# Reshaping a minibinder for a Yippee domain protein

The target is a Yippee domain-containing protein from Vitrella brassicaformis: MGRLFIQYYDKTTAHRCTTCGTHITAKQLVNWIGVMGQRQPAKNYGDCINVDFSSDFEQTLSSGTYTLRSVYCRVCRNYLGWKYVASGTGDPGNKEKEGTYMLLDDNLEPIEV

The starting design is a 66-residue minibinder: GPMTPREQIDDAAEALIELVRELGDDVGNRLSIIYIDDAGRMQEIDIRVASSASAEAAIREAARRQ

The site centers on a target strand running from Trp32 to Met36, which pairs with the binder's first strand. The binder's first helix lies against that strand and the following loop, while its second strand reaches target Gln59 to Ser63, Trp82, Tyr84 and Lys97.

All structures and effects on binding here come from computational prediction, not laboratory measurement. Each candidate makes substitutions in the template, the best binder so far, and replaces it only if computed binding goes up.

## Asparagine, tyrosine and isoleucine in place of Met3, Asp11 and Gln43

Binder Met3 rests on target Gln38, while Gln43 grazes the site. Binder Asp11 forms a salt bridge with target Arg39 and hydrogen bonds to the nearby backbone.

Computed binding goes down sharply. Ile43 reaches target Thr60, but Asn3 has no stable partner and Tyr11 only brushes the loop. Losing the acid's charge pairing probably contributes.

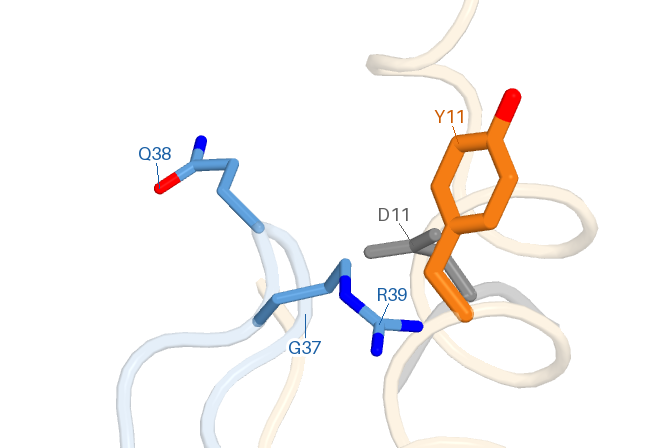
Tyrosine (orange, new) in place of binder Asp11 (gray, old), with target Gly37, Gln38 and Arg39 in blue. Throughout, dashed lines are the polar contacts of just the one model drawn; the discussion ignores those that don't recur across predictions.

## Methionine, phenylalanine and serine in place of Arg30, Ile33 and Gln66

Binder Arg30 lies on target Trp32, bonds to the Gly93 backbone and pairs with Glu96. The binder's Ile33 and Gln66 are peripheral.

Here computed binding goes down a long way. Met30 keeps the contact with target Trp32 but neither polar link, suggesting that a long, greasy chain does only part of arginine's job.

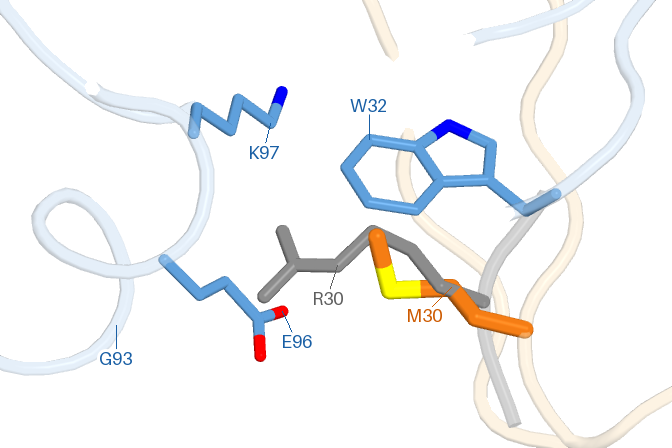
Methionine in place of binder Arg30, with target Trp32, Gly93, Glu96 and Lys97.

## Phenylalanine, tyrosine and methionine in place of Leu16, Glu22 and Ile33

From the helix, binder Leu16 covers target Ile33, Gly34 and Val35. The binder's Glu22 and Ile33 make little or no contact.

Computed binding goes down steeply, although Phe16 covers the same residues. Binder Gln8, Ala15 and Asp46 each lose a contact, but the cause is unclear.

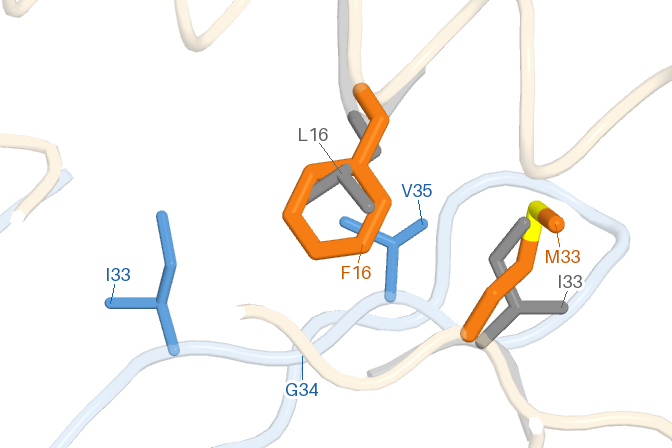
Phenylalanine and methionine in place of binder Leu16 and Ile33, with target Ile33, Gly34 and Val35.

## Lysine, tryptophan and isoleucine in place of Asp11, Ala15 and Met42

The binder's Asp11 and Ala15 both meet target Arg39. On the second strand, binder Met42 nestles against target Met36, Tyr79 and Trp82.

By a wide margin, computed binding goes down. Lys11 forfeits the salt bridge, Trp15 finds no new partners, and Ile42 keeps only Trp82 of those three target residues. Charge reversal and shorter reach may both cost something.

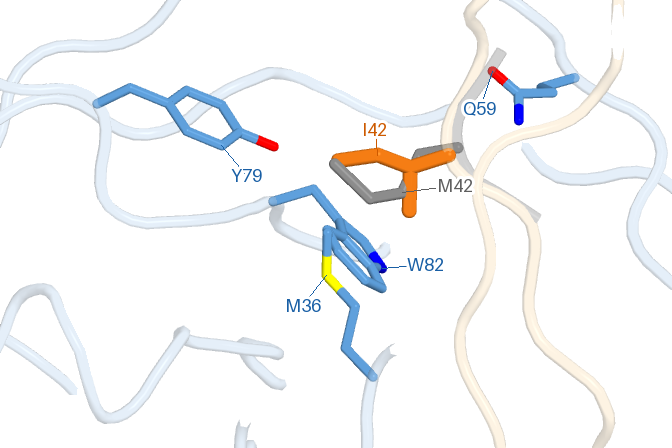
Isoleucine in place of binder Met42, with target Met36, Gln59, Tyr79 and Trp82.

## Lysine, glycine and valine in place of Glu18, Arg30 and Ile36

Binder Glu18 pairs with target Arg39, Arg30 with target Glu96, and Ile36 leans on target Met36.

Computed binding goes down heavily, and the binder cannot be placed reliably. Removing two salt bridges is a plausible cause, and glycine may also loosen the strand.

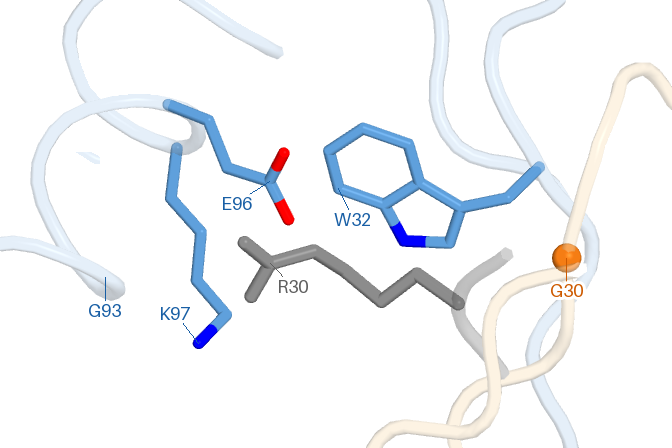
Glycine in place of binder Arg30, with target Trp32, Gly93, Glu96 and Lys97.

## Valine, glutamate and arginine in place of Leu31, Met42 and Glu44

Binder Leu31 touches target Ile33, and Met42 sits by the target's aromatic rings. Binder Glu44 hydrogen-bonds to target Ser62 and Tyr84 and pairs with Lys97.

With this set, computed binding goes down drastically and no trustworthy complex emerges. Arg44 would face a like charge, and Glu42 would bring an acid onto a hydrophobic patch.

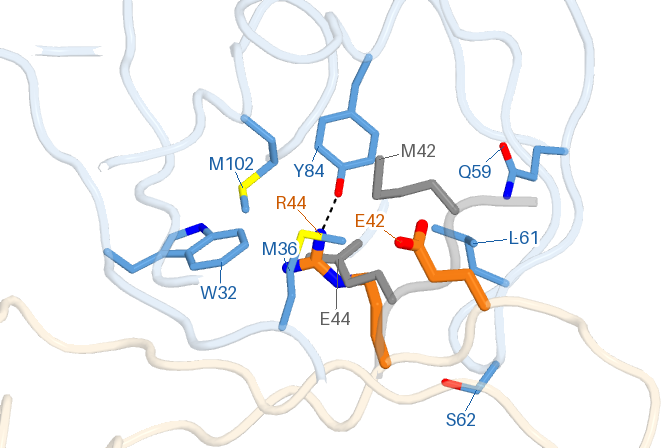
Arginine and glutamate in place of binder Glu44 and Met42, with target Trp32, Met36, Gln59, Leu61, Ser62, Tyr84 and Met102.

## Tryptophan, glutamate and alanine in place of Met3, Leu16 and Leu19

Binder Met3 touches target Gln38, and both helix leucines cover target Ile33.

Computed binding goes down, though less severely. Trp3 simply inherits methionine's contact. Glu16 retains only target Val35 and Ala19 hardly reaches target Ile33, so thinner hydrophobic cover is the likely cost.

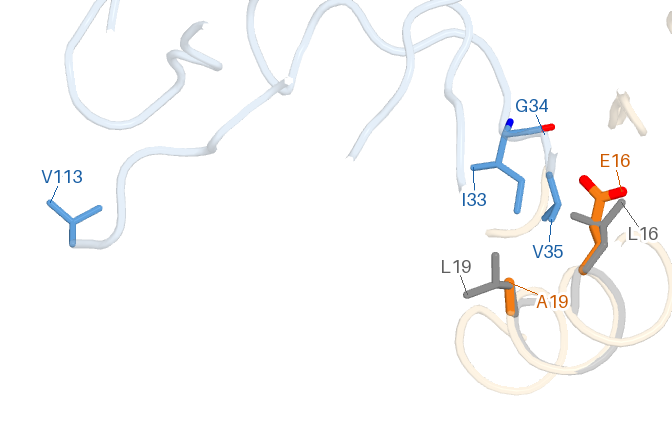
Glutamate and alanine in place of binder Leu16 and Leu19, with target Ile33, Gly34, Val35 and Val113.

## Glutamine, alanine and aspartate in place of Leu16, Ile34 and Glu44

Binder Leu16 covers the target strand, and Glu44 reaches target Tyr84 and Lys97. Binder Ile34 pairs with that strand through its backbone while its side chain meets target Met36, Trp82 and Met102.

Again computed binding goes down sharply, leaving the binder's position uncertain. Two hydrophobic contacts are probably weakened, and aspartate may be too short for glutamate's partners.

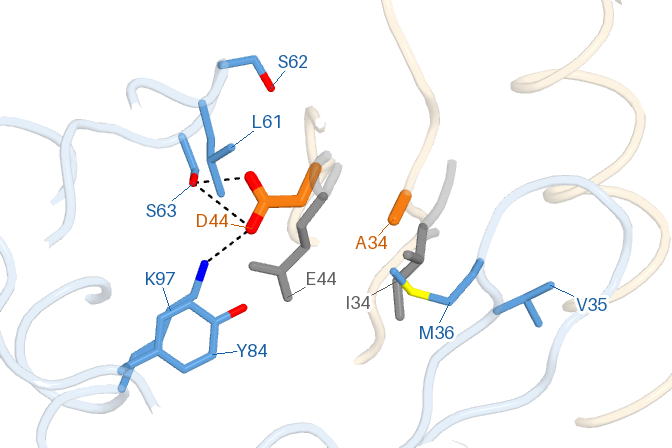
Aspartate and alanine in place of binder Glu44 and Ile34, with target Val35, Met36, Leu61, Ser62, Ser63, Tyr84 and Lys97.

## Asparagine, lysine and lysine in place of Asp11, Glu18 and Arg30

Both binder acids pair with target Arg39, and Arg30 pairs with target Glu96.

Computed binding goes down markedly. Lys30 preserves its salt bridge, but Asn11 and Lys18 lose theirs, and Lys18 sets a positive charge near target Arg39. This arrangement seems to rely on acids there.

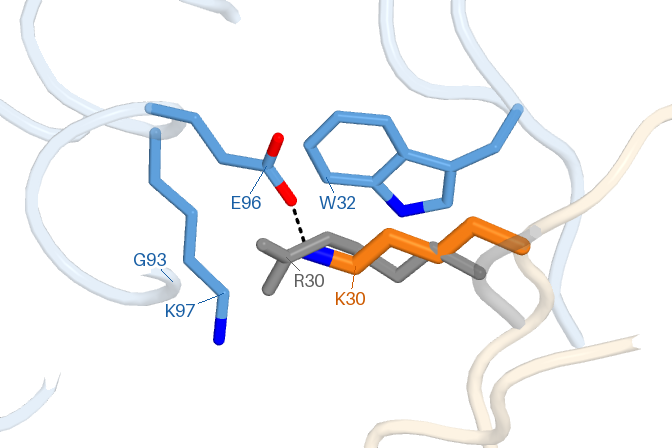
Lysine in place of binder Arg30, with target Trp32, Gly93, Glu96 and Lys97.

## Threonine, tyrosine and tyrosine in place of Met3, Ile34 and Glu44

Binder Met3 touches target Gln38, Ile34 meets the hydrophobic patch around target Trp82, and Glu44 pairs with target Lys97.

The prediction finds no dependable placement, and computed binding goes down greatly. Tyr44 cannot form the salt bridge, so this result says little about Tyr34 alone.

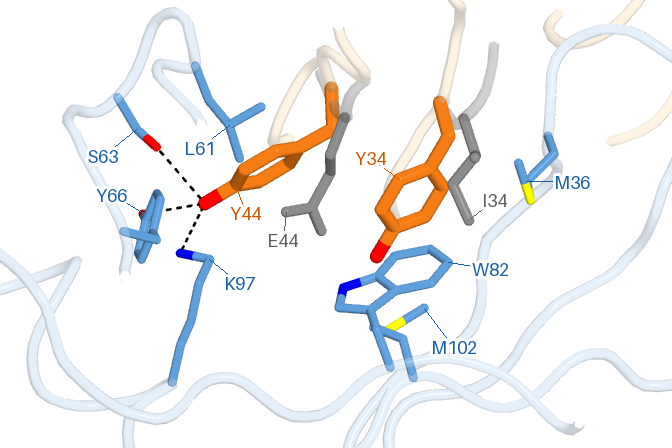
Tyrosines in place of binder Ile34 and Glu44, with target Met36, Leu61, Ser63, Tyr66, Trp82, Lys97 and Met102.

## Asparagine, tyrosine and threonine in place of Gln8, Leu16 and Gln43

Binder Gln8 touches target Gly37, Leu16 lies on the target strand, and Gln43 is marginal.

Computed binding goes down steeply, with no reliable complex to inspect. Tyr16 may fit poorly where leucine sits, since the phenylalanine candidate also suffers, but neither isolates that position.

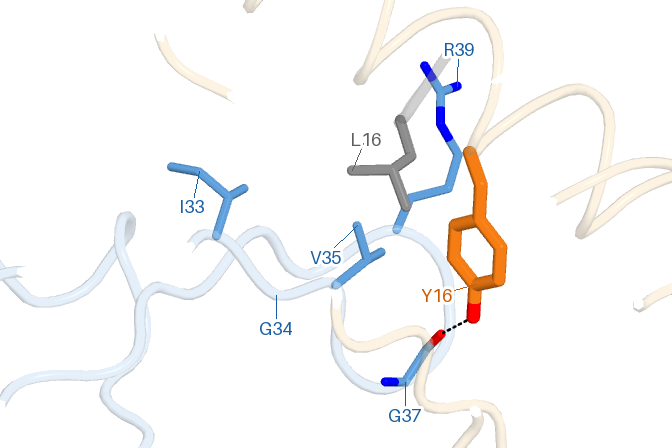
Tyrosine in place of binder Leu16, with target Ile33, Gly34, Val35, Gly37 and Arg39.

## Histidine, valine and histidine in place of Arg30, Ile34 and Glu44

The binder's Arg30 and Glu44 pair with target Glu96 and Lys97, while Ile34 touches target Met36, Trp82 and Met102.

Computed binding goes down substantially, so the starting design remains the template. His44 still bonds to target Tyr84, but both salt bridges vanish, and Val34 loses target Trp82 and Met102. Charge and reach probably both matter.

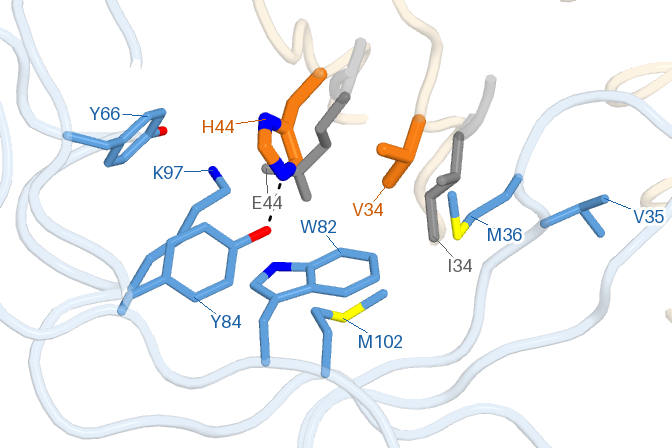
Valine and histidine in place of binder Ile34 and Glu44, with target Val35, Met36, Tyr66, Trp82, Tyr84, Lys97 and Met102.

## Asparagine, valine and isoleucine in place of Gln8, Ala12 and Ser32

Binder Gln8 touches target Gly37, and Ala12 touches target Val35. Binder Ser32 pairs with the target strand and hydrogen-bonds to target Trp32.

Computed binding goes up, and all three substitutions enter the template. Ile32 keeps the backbone pairing and presses against target Trp32 and Met102, plausibly a better match for these nonpolar neighbors. The binder shifts: Val12 meets target Gly37, Asn8 comes free, and Glu7 bonds to target Gln38 as Asp11 loses its backbone bonds.

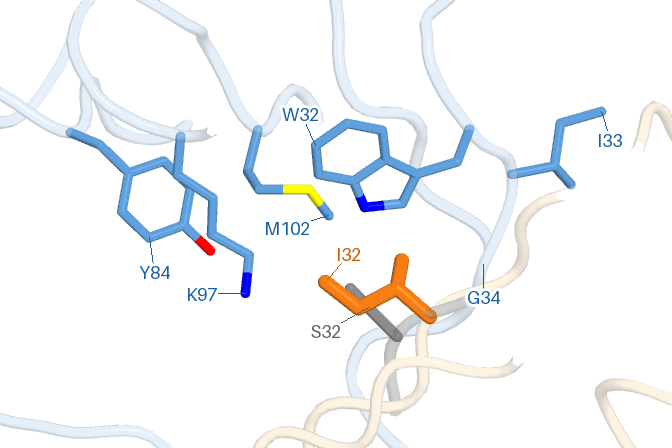
Isoleucine in place of binder Ser32, with target Trp32, Ile33, Gly34, Tyr84, Lys97 and Met102.

## Tryptophan, tryptophan and lysine in place of Met3, Ile34 and Arg48

Binder Met3 now lacks a stable partner, Ile34 sits on the hydrophobic patch, and Arg48 pairs with target Glu96.

Once more computed binding goes up, giving a new template. Trp34 adds contacts with target Gly34 and Ala42 and a hydrogen bond to target Tyr84. Trp3 reaches target Met36, Leu61 and Trp82, and binder Pro2 settles alongside. Fuller burial of the patch probably outweighs the salt bridge that Lys48 gives up. Trp3 did not reach this patch earlier, so context appears to matter.

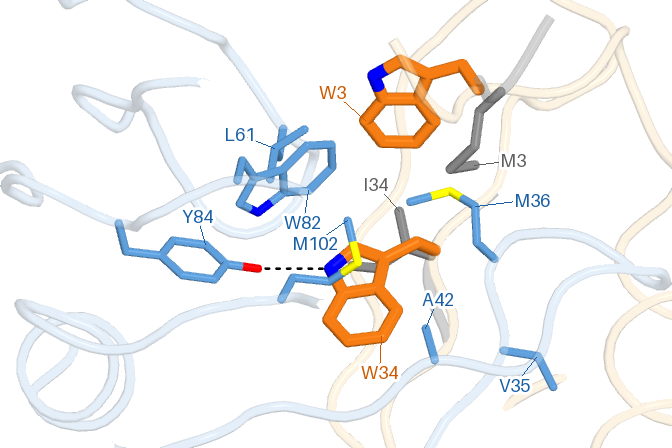
Tryptophans in place of binder Ile34 and Met3, with target Val35, Met36, Ala42, Leu61, Trp82, Tyr84 and Met102.

## Valine, glutamine and glutamate in place of Pro2, Asp11 and Asp46

Binder Pro2 contacts target Met36, Tyr79, Trp82, Met102 and Leu104. Binder Asp11 now only skims target Gln38, while Asp46 pairs with target Lys97.

Computed binding goes down sharply, and the template stands. Val2 keeps only target Tyr79, and Glu46 loses the salt bridge despite retaining its charge. Shape and length seem to count.

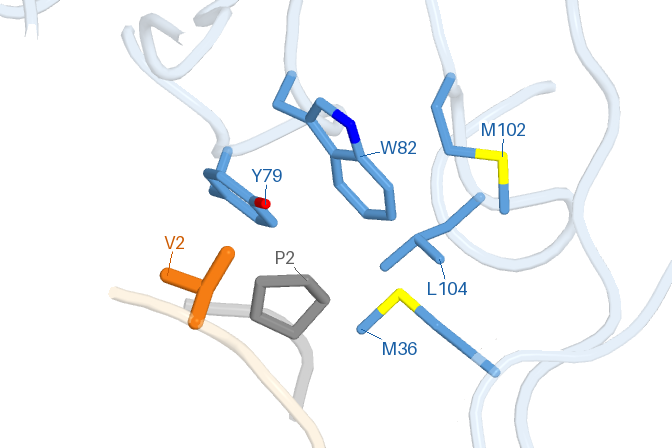
Valine in place of binder Pro2, with target Met36, Tyr79, Trp82, Met102 and Leu104.

## Methionine, alanine and isoleucine in place of Trp3, Val12 and Trp34

These substitutions restore three starting residues. The binder's tryptophans currently share the hydrophobic patch, and Val12 touches target Gly37.

Computed binding goes down a great deal. The binder shifts and its Asp11 regains target Arg39, but Met3 leaves the patch and Pro2 loses contacts. The larger residues apparently support this arrangement as a group.

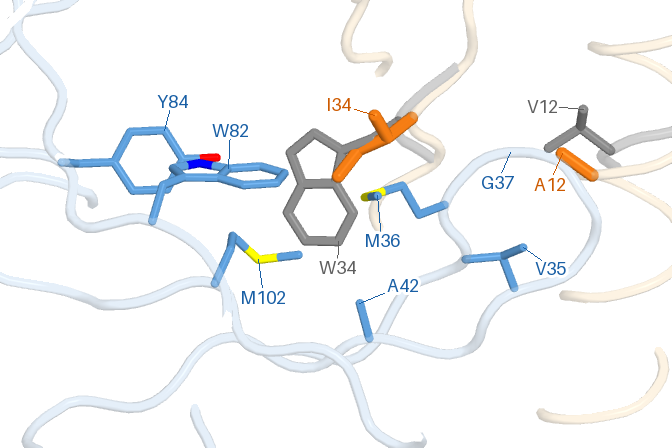
Isoleucine and alanine in place of binder Trp34 and Val12, with target Val35, Met36, Gly37, Ala42, Trp82, Tyr84 and Met102.

## Aspartate, arginine and methionine in place of Glu7, Tyr35 and Gln43

Binder Glu7 bonds to the side chain and backbone of target Gln38. Binder Tyr35 grazes target Gly37, and Gln43 bonds to target Ser62.

Computed binding goes down considerably. Asp7 keeps only the backbone bond, Arg35 finds no partner, and Met43 trades its hydrogen bond for packing. Binder Pro2 also loses contacts, perhaps because the shorter acid holds the N-terminus less well.

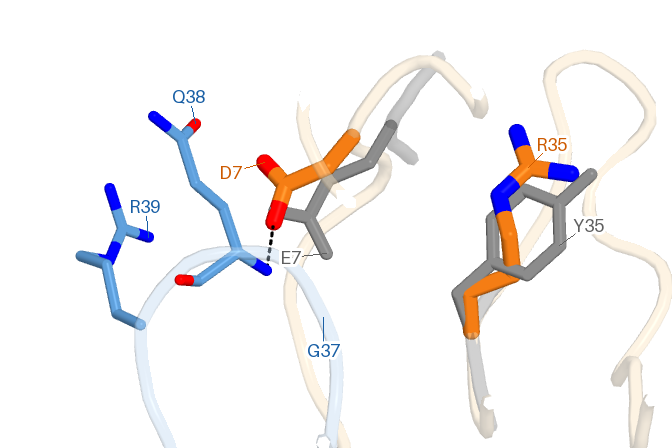
Aspartate and arginine in place of binder Glu7 and Tyr35, with target Gly37, Gln38 and Arg39.

## What the target favors

The best design carries Trp3, Asn8, Val12, Ile32, Trp34 and Lys48: GPWTPRENIDDVAEALIELVRELGDDVGNRLIIWYIDDAGRMQEIDIKVASSASAEAAIREAARRQ

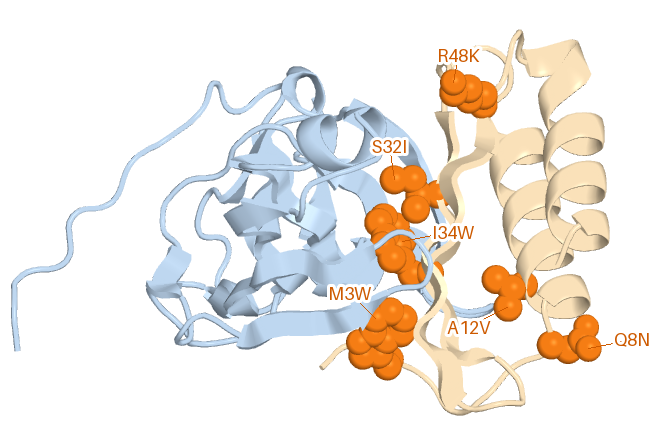
The final complex, with the target pale blue, the binder pale orange and side chains changed from the start as orange spheres.

Its interface is confidently predicted, though no substitution is tested alone. The predictions favor backbone pairing through binder positions 32 and 34, with Ile32 against target Trp32. They favor filling the patch around target Met36 and Trp82 with binder Pro2, Trp3 and Trp34, and covering the target strand with Leu16 and Leu19.

Around this core, they favor binder Arg30 opposite target Glu96, Glu44 and Asp46 opposite target Lys97, and hydrogen bonds from Glu7 and Gln43 to target Gln38 and Ser62. Avoid like charges facing each other, polar or aromatic replacements for Leu16, and smaller side chains on the hydrophobic patch. Even exchanging aspartate and glutamate deserves caution, because a side chain needs the right reach as well as the right charge.